The binder, a nanobody, covered a mostly helical patch on hemoglobin from Betaproteobacteria. The patch ran from glutamines and a glutamate at one end, across small nonpolar residues, to a leucine and an arginine at the other, with a phenylalanine from a strand alongside. All structures and outcomes described here came from computation, and no affinity was measured.

Target sequence: MSSNAIFFGWNRSLPGRERLSAEHFQEFVQYLAALQLRGSIDGFEPVFLEPHGGDLNGFILIRGEQAKLDALQASDDWVTHMTRAMLHLDGSGVARALTGDLVHGRMALWTGLIPSS

Starting binder sequence: QVQLVESGGGLVQPGGSLRLSCAASGFTISKNVMSWVRQAPGEGFEWVSSITPYGTVEDGDSAKGRFTTSRDDAKNTLYLQMSNLQPEDTGVYYCATYDQVSFFVNSFSWGQGTQVTVSS

Predicted starting complex, target first:
């Protein structure tokens, strides 16, 4: 199964943990930047959502080759970062994702599986 | 303003050693991931090593077993101790950090580099 991205999303800081979240966010971005420099990922994009009343208020899309992203998610450094995030973030989670040309391929598969009426 | 100044390069014989320095200003190196990269003549950039705020060092294939990355927090200076240098290590060595002080552009900041030449 092909994927070329990791979606890391969260709702907001746990009450009283906002400074920890700000400090960890800076550290995590530095970590991702180092991964990009050494070729473990192709890039990353942090996104903050404007207030909208929902349960997703920020995310980082991390792009790369599937095998490298799988190895990253198994690494001690990644697991440590995700575990630290759970100590100060509400609603945090990680999902495999696909972008670009892979979306076109998945849509073709999905369309081809639509039952005939 | 983030500034990075590399020094310590030079001409050395095969098997020799050099210690590169990267003096940083405008930010605190102990709060940032710091990296060494190099560029051989006619080649693209190659990642050499990184050091995290916690002091953990990650080495690239070219650095393993031969180069040691460290920092002096009091001097705000990053170091690369290179040993057993070979002609393939010839190139310009840069230190780099991911610049987060600009809301308009988030990108790596680099120094001007220091030339390392390994030849007999």
């Amino acid at each position: 199964m092909s994927s070329n991205a990791i979606f890391f999303g969260w709702n907001r800081s746990l009450p009283g943990r906002e400074r920890l979240s700000a400090e960890h966010f800076q550290e995590f971005v530095q970590y991702l930047a180092a991964l990009q420099l050494r070729g473990s990922i192709d890039g990353f994009e942090p996104v903050f959502l404007e207030p909208h009343g929902g349960d997703l208020n920020g995310f980082i899309l991390i792009r790369g080759e599937q095998a490298k992203l799988d190895a990253l998610q198994a690494s001690d450094d990644w697991v440590t970062h995700m575990t630290r995030a759970m100590l100060h973030l509400d609603g945090s989670g990680v999902a495999r994702a696909l972008t670009g040309d892979l979306v076109h391929g998945r849509m073709a598969l999905w369309t081809g599986l639509i039952p005939s009426s | 303003q983030v500034q990075l100044v590399e020094s310590g390069g030079g001409l050395v014989q095969p098997g020799g050693s050099l210690r590169l320095s990267c003096a940083a200003s405008g930010f605190t190196i102990s709060k940032n991931v710091m990296s060494w990269v190099r560029q051989a003549p006619g080649e693209g950039f190659e990642w050499v090593s990184s050091i995290t705020p916690y002091g953990t060092v990650e080495d690239g294939d070219s650095a393993k077993g031969r180069f040691t990355t460290s920092r002096d927090d009091a001097k705000n200076t990053l170091y690369l101790q290179m040993s057993n240098l070979q002609p393939e290590d010839t190139g310009v060595y840069y230190c780099a950090t991911y610049d987060q002080v600009s809301f308009f552009v988030n990108s790596f900041s680099w120094g001007q580099g220091t030339q390392v030449t390994v030849s007999s």

Residues are numbered sequentially along each chain, without an antibody numbering scheme. In the starting model, the binder's N32, V33, Y98 and Q100 gathered around target Q30, with Y98 also lying against target V29, A33 and F44. The binder's V37, W47, F108 and W110 surrounded target L37, while its Y54 and E58 reached target E27 and R38, respectively. Each variant was built from the best design up to that point, called the reference, and compared with it.

## Variant 1: positions 33 and 97

This variant combined V to F at position 33, in CDR1, with T to S at position 97, in CDR3. Its predicted binding trailed that of the reference, the starting design, and both mutations were dropped.

Binder V33 had rested against target Q30 and hydrogen-bonded to it through its own backbone, whereas binder T97 only grazed that glutamine. The variant could not be placed reliably on the target. A phenyl ring may have been too bulky so close to the helix, but the two mutations were not separated.

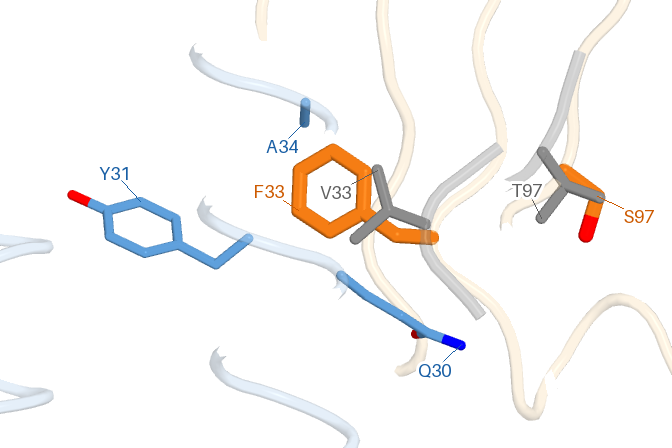
V to F at position 33 and T to S at position 97 near target Q30, Y31 and A34, with old side chains in gray, new ones in orange and target residues in blue. Here and below, any dashes link polar atoms that lie close in one sampled model; the text counts only contacts that most of the models share.

## Variant 2: position 54

After Y to F at position 54, in CDR2, the binder was predicted to hold the target about as tightly as the reference did. The reference stayed unchanged.

Binder Y54 had formed a hydrogen bond with target E27. Phenylalanine lacks the hydroxyl needed for that bond and made no lasting contact. The bond therefore seemed to contribute little, as often happens when water can satisfy both partners equally well.

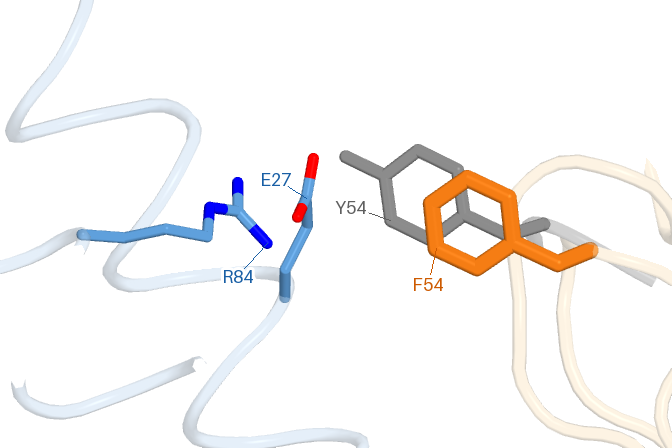
Y to F at position 54, with target E27 and R84.

## Variant 3: position 32

Mutating N to H at position 32, in CDR1, yielded a tighter binder in the prediction, and this became the reference.

Binder N32 had both touched target Q30 and hydrogen-bonded to it. Histidine kept the contact without the bond. Its flat ring may have offered the glutamine a better surface to lie against, outweighing the lost polar interaction.

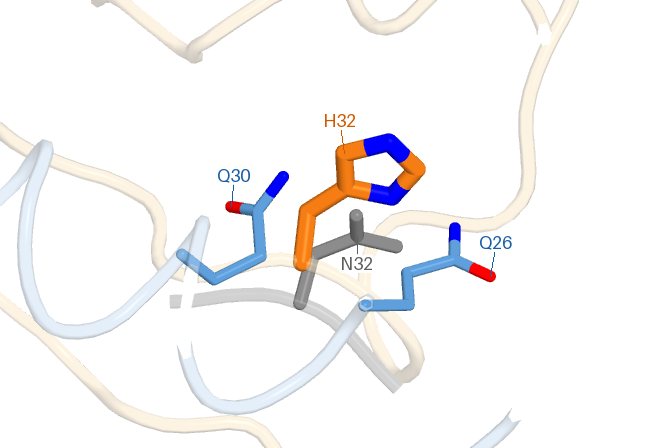
N to H at position 32, with target Q26 and Q30.

## Variant 4: positions 54, 98 and 103

Y to F at position 54 was joined by two CDR3 mutations, Y to N at position 98 and F to S at position 103. Computed binding fell far below that of the reference, and none was kept.

No dependable model of the complex emerged. Binder Y98 had spanned target V29, A33 and F44, a nonpolar surface poorly suited to a small amide, and its backbone had bonded to target Q30. Binder F103 had only brushed target P46, and removing the Y54 hydroxyl had earlier made little difference. Position 98 was thus the likeliest cause, though this variant did not isolate it.

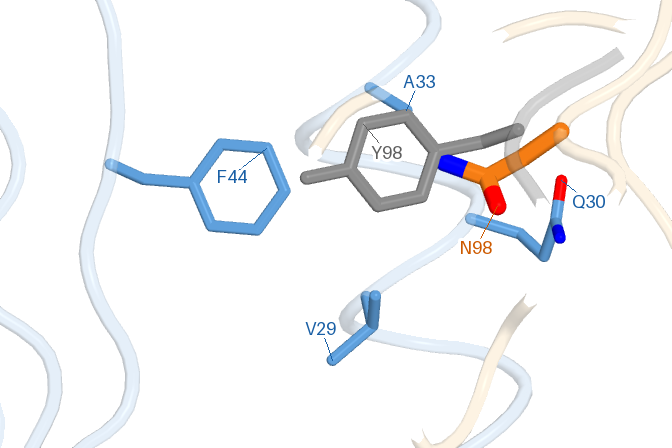
Y to N at position 98, with target V29, Q30, A33 and F44.

## Variant 5: position 33

With V to I at position 33, the binder was expected to grip the target more loosely than the reference did, so valine stayed.

Binder V33 sat against target Q30 and A34, with its backbone bonded to Q30. Isoleucine adds just one carbon, yet the variant's placement became uncertain. The site may have been sensitive to size in this setting, but there were no trustworthy new contacts to confirm that.

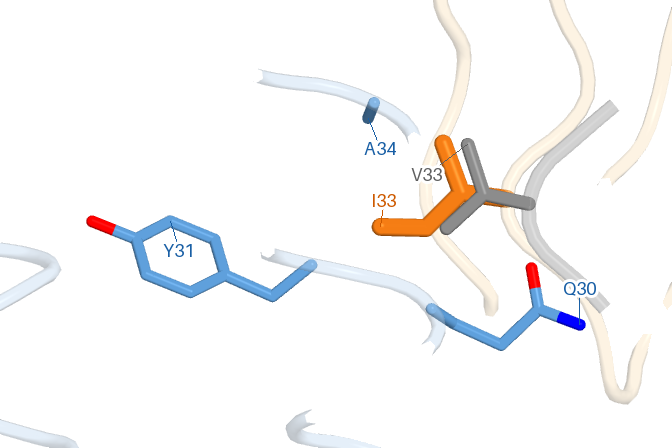
V to I at position 33, with target Q30, Y31 and A34.

## Variant 6: positions 58 and 106

E to D at position 58, in CDR2, together with N to D at position 106, in CDR3, produced a binder predicted to be tighter. Both were carried forward.

Binder E58 had leaned on target R38 and formed a salt bridge with it, but also lay near the negatively charged target D77. The shorter aspartate preserved the salt bridge, gave up the additional contact with R38 and no longer approached D77. Relief of repulsion was a plausible explanation. Binder position 106 had no stable contact before or after, although an effect of its new charge could not be excluded.

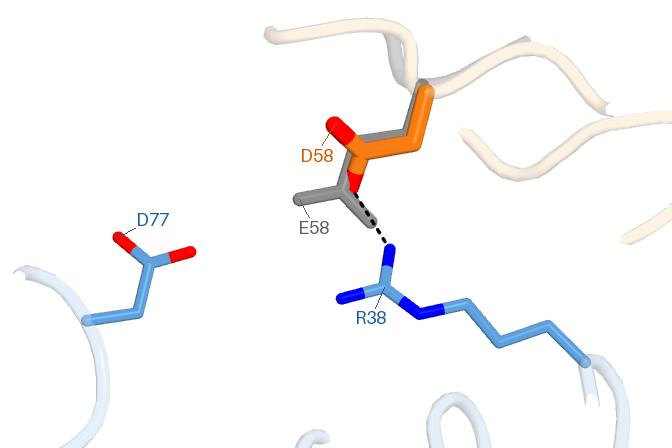
E to D at position 58, with target R38 and D77.

## Variant 7: positions 58 and 108

Here D to N at position 58 was paired with F to L at position 108, in CDR3. Modelled binding lagged far behind that of the reference, which was retained.

Asparagine removed the charge that binder D58 had used to pair with target R38. Leucine offered less surface than binder F108, whose ring had covered target A33 and L37. The variant found no convincing position on the target, and either loss, or both, could have been responsible.

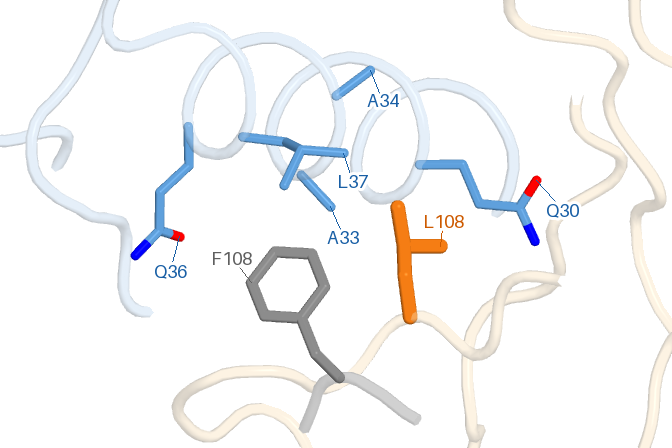
F to L at position 108, with target Q30, A33, A34, Q36 and L37.

## Variant 8: position 50

After S to N at position 50, in CDR2, the predicted hold on the target was looser than that of the reference. Serine was kept.

Binder S50 had skimmed target A34. Asparagine reached target R38 as well, but touched both only faintly and gained no hydrogen bond to the target. The contacts did not clearly explain the decline, though a larger polar group without a partner may have been costly.

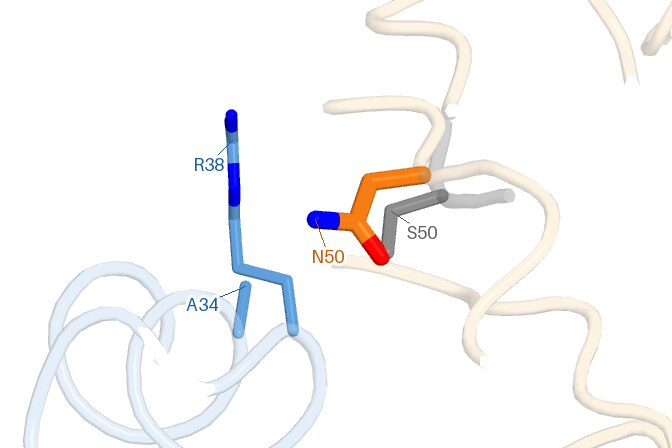
S to N at position 50, with target A34 and R38.

## Variant 9: positions 31 and 104

K to G at position 31, in CDR1, combined with F to S at position 104, in CDR3, gave a tighter binder by computation. It became the reference.

Binder position 31 had only marginal contact with target Q30 as either residue, and position 104 had no persistent contact. Elsewhere, binder Y54 now settled against target E27. The benefit may have come indirectly from loop adjustments, but the contacts left its source unclear.

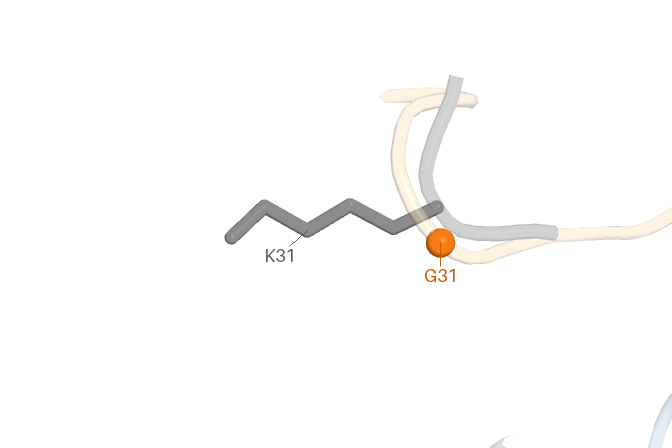
K to G at position 31, with no target residue near enough to be drawn.

## Variant 10: positions 33 and 54

This variant carried V to E at position 33 and Y to T at position 54. Its predicted binding was far weaker than that of the reference, and both mutations were discarded.

The complex could not be modelled with confidence. Glutamate put a charge where binder V33 had met target Q30 and the nonpolar A34, and burying an unpaired charge is usually expensive. Threonine also removed the ring and long reach with which binder Y54 had engaged target E27. Their separate effects remained unknown.

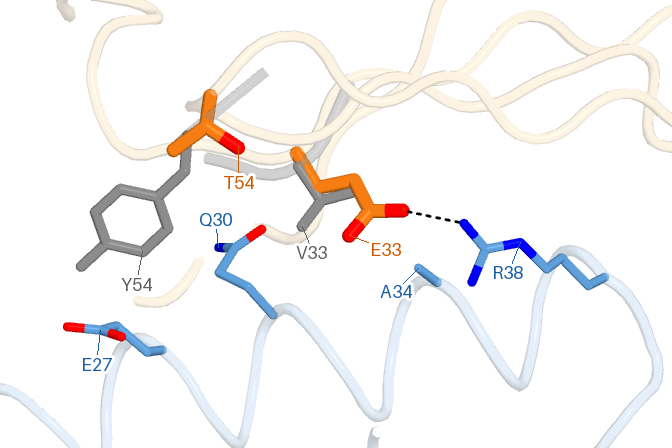
V to E at position 33 and Y to T at position 54, with target E27, Q30, A34 and R38.

## Variant 11: positions 31, 35 and 50

After G to H at position 31, S to L at position 35, in CDR1, and S to T at position 50, the binder was predicted to hold on far more loosely than the reference. None was adopted.

The binder's G31, S35 and S50 had lightly touched target Q30, L37 and A34, respectively. All the replacements were larger, and no reliable complex resulted. Crowding was one possible cause, a reminder that a light contact need not mean spare room.

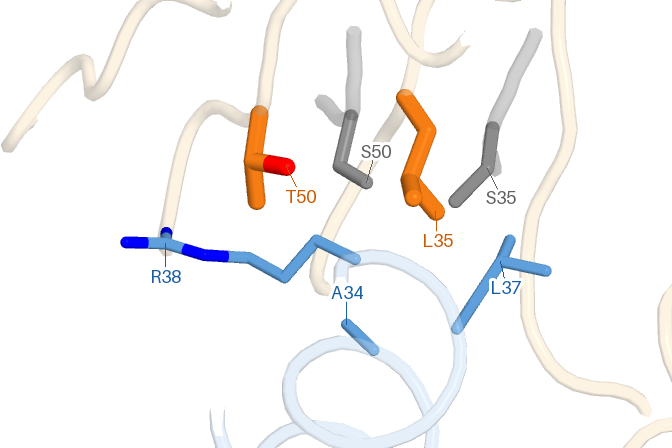
S to L at position 35 and S to T at position 50, with target A34, L37 and R38.

## Variant 12: positions 29, 31 and 33

Three CDR1 mutations, I to F at position 29, G to K at position 31 and V to I at position 33, yielded a binder modelled as tighter than the reference. All were carried forward.

The restored binder K31 lay against target Q26, whereas glycine had only grazed target Q30. Binder I33 kept valine's contacts with target Q30 and A34, including the backbone bond, and binder position 29 still had no regular contact. Binder H32 gained a hydrogen bond to target Q30 and binder Q100 gained one to the backbone of target Q26, while binder Y54 no longer rested against target E27, though their hydrogen bond remained.

Isoleucine alone had been unfavorable in an earlier reference, so its effect apparently depended on the surrounding sequence. The loop may have shifted to accommodate it, but no single mutation could be credited.

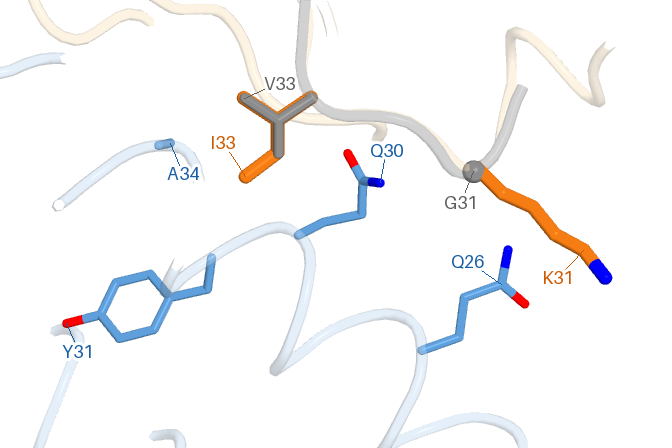
V to I at position 33 and G to K at position 31, with target Q26, Q30, Y31 and A34.

## Variant 13: positions 54 and 100

Y to F at position 54 was paired with Q to R at position 100, in CDR3. Computed binding fell short of that of the reference, and neither mutation was kept.

Binder Q100 had nestled against target Q26, V29 and Q30, hydrogen-bonding to Q30 and the Q26 backbone. The longer, charged arginine sustained none of this, and binder F54 lost the bond to target E27. The binder's H32 and Y98 also lost their bonds to target Q30. New interactions of binder K31, F103 and V105 with target Q30, F44 and Q36, respectively, evidently did not compensate. Given the earlier neutral result for F54, arginine was the likelier cause.

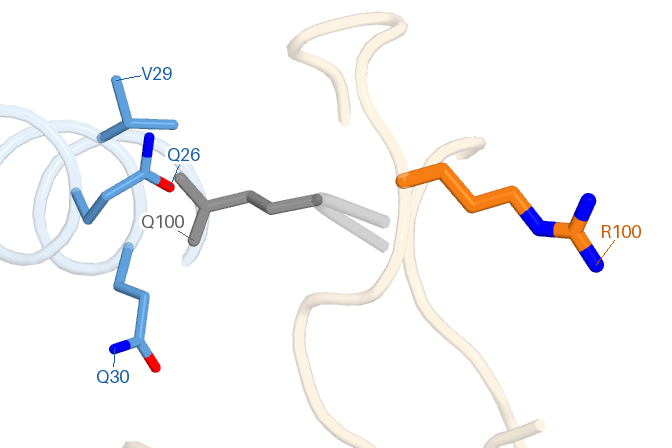
Q to R at position 100, with target Q26, V29 and Q30.

## Variant 14: position 98

With Y to N at position 98 alone, the binder's predicted grip was far looser than that of the reference. Tyrosine stayed.

Binder N98 touched only target A33, giving up target V29, F44 and the backbone bond to Q30. Binder Q100 also lost contact with target V29, and binder H32 lost its bond to target Q30, although the backbone of binder K31 gained one. This supported the suspicion from variant 4 that the nonpolar patch needed a large ring to cover it.

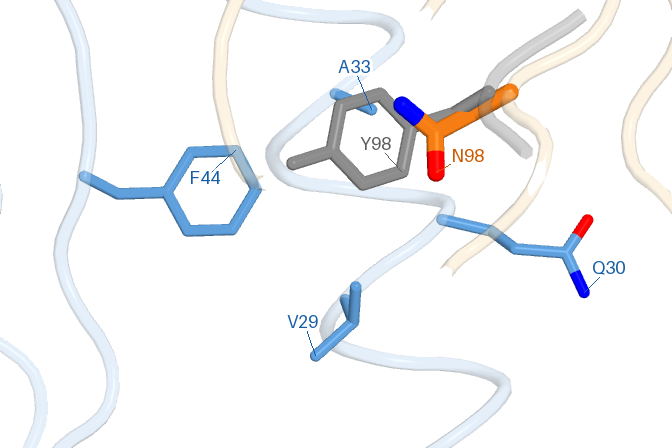
Y to N at position 98, with target V29, Q30, A33 and F44.

## Variant 15: position 98

Mutating Y to F at position 98 yielded a looser binder in the model, so the reference was again unchanged.

Binder F98 still covered target V29, A33 and F44, which may explain why it cost less than asparagine. However, its backbone bond to target Q30 disappeared, as did the bonds from the binder's H32 and Q100 to that residue and Q100's close contact with it. Binder K31 gained a backbone bond to target Q30, and binder F103 reached target F44. The tyrosine hydroxyl had shown no bond to the target, so it may have helped indirectly by positioning the loop.

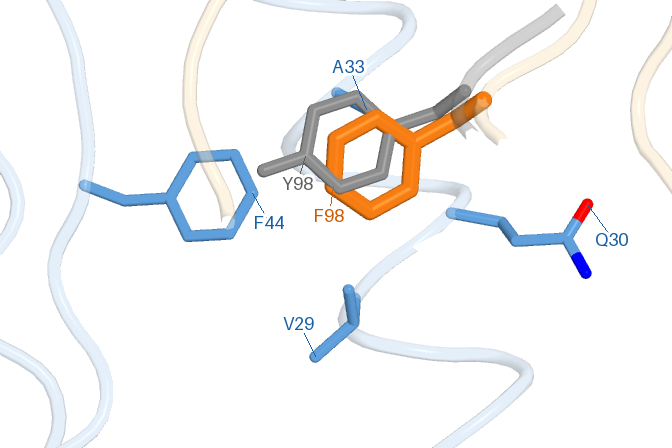
Y to F at position 98, with target V29, Q30, A33 and F44.

## Variant 16: position 32

Predicted binding by the variant with H to Y at position 32 surpassed that of the reference, and the mutation was kept.

Binder Y32 lay against target Q30 without histidine's hydrogen bond. The backbone of binder K31 gained a bond to target Q26, and binder Q100 switched its bond from the backbone of Q26 to the side chain. As in variant 3, a broader side chain at position 32 seemed more valuable than a hydrogen bond there.

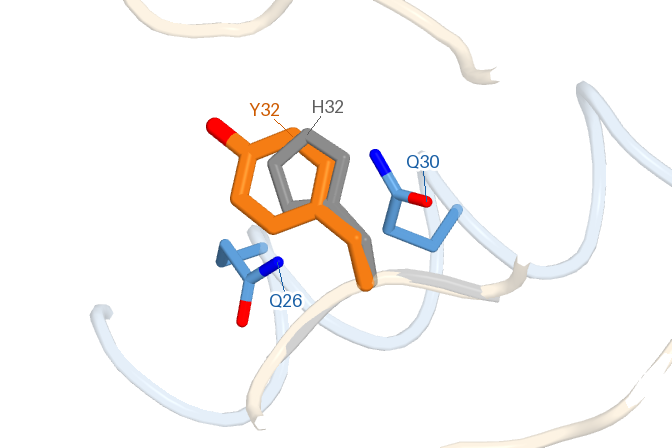
H to Y at position 32, with target Q26 and Q30.

## What the predictions favor

Variant 16 was the best design overall, with a confidently modelled interface and far stronger predicted binding than the start. It differed from the start by I to F at position 29, N to Y at position 32, V to I at position 33, E to D at position 58, F to S at position 104 and N to D at position 106.

Final binder sequence: QVQLVESGGGLVQPGGSLRLSCAASGFTFSKYIMSWVRQAPGEGFEWVSSITPYGTVDDGDSAKGRFTTSRDDAKNTLYLQMSNLQPEDTGVYYCATYDQVSFSVDSFSWGQGTQVTVSS

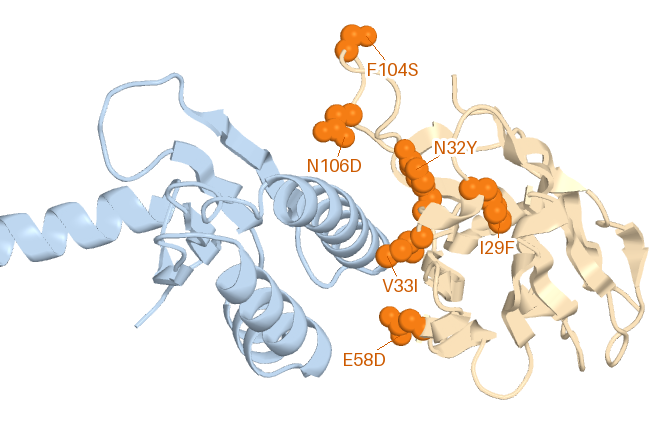
The whole final complex, with the target in pale blue, the binder in pale orange and side chains that differ from the start as orange spheres.

Around target Q26 and Q30, the predictions favored an aromatic ring at binder position 32, glutamine at 100 and backbone hydrogen bonds from 31, 33 and 98. Binder position 33 suited valine or, with the right neighbors, isoleucine. Over target V29, A33 and F44, tyrosine at binder position 98 was preferred to phenylalanine and strongly preferred to asparagine. Target L37 remained enclosed by the binder's nonpolar V37, W47, F108 and W110, of which only F108 was ever varied. At target R38, a short acidic residue at binder position 58 kept the salt bridge while avoiding target D77, whereas the bond from binder Y54 to target E27 appeared dispensable.

The clearest changes to avoid were replacing tyrosine at binder position 98 and enlarging serine at 50. With less certainty, because they were tested only in combinations, the predictions also disfavored an aromatic or charged residue at 33, leucine at 35, loss of the charge at 58, arginine at 100 and loss of the ring at 108.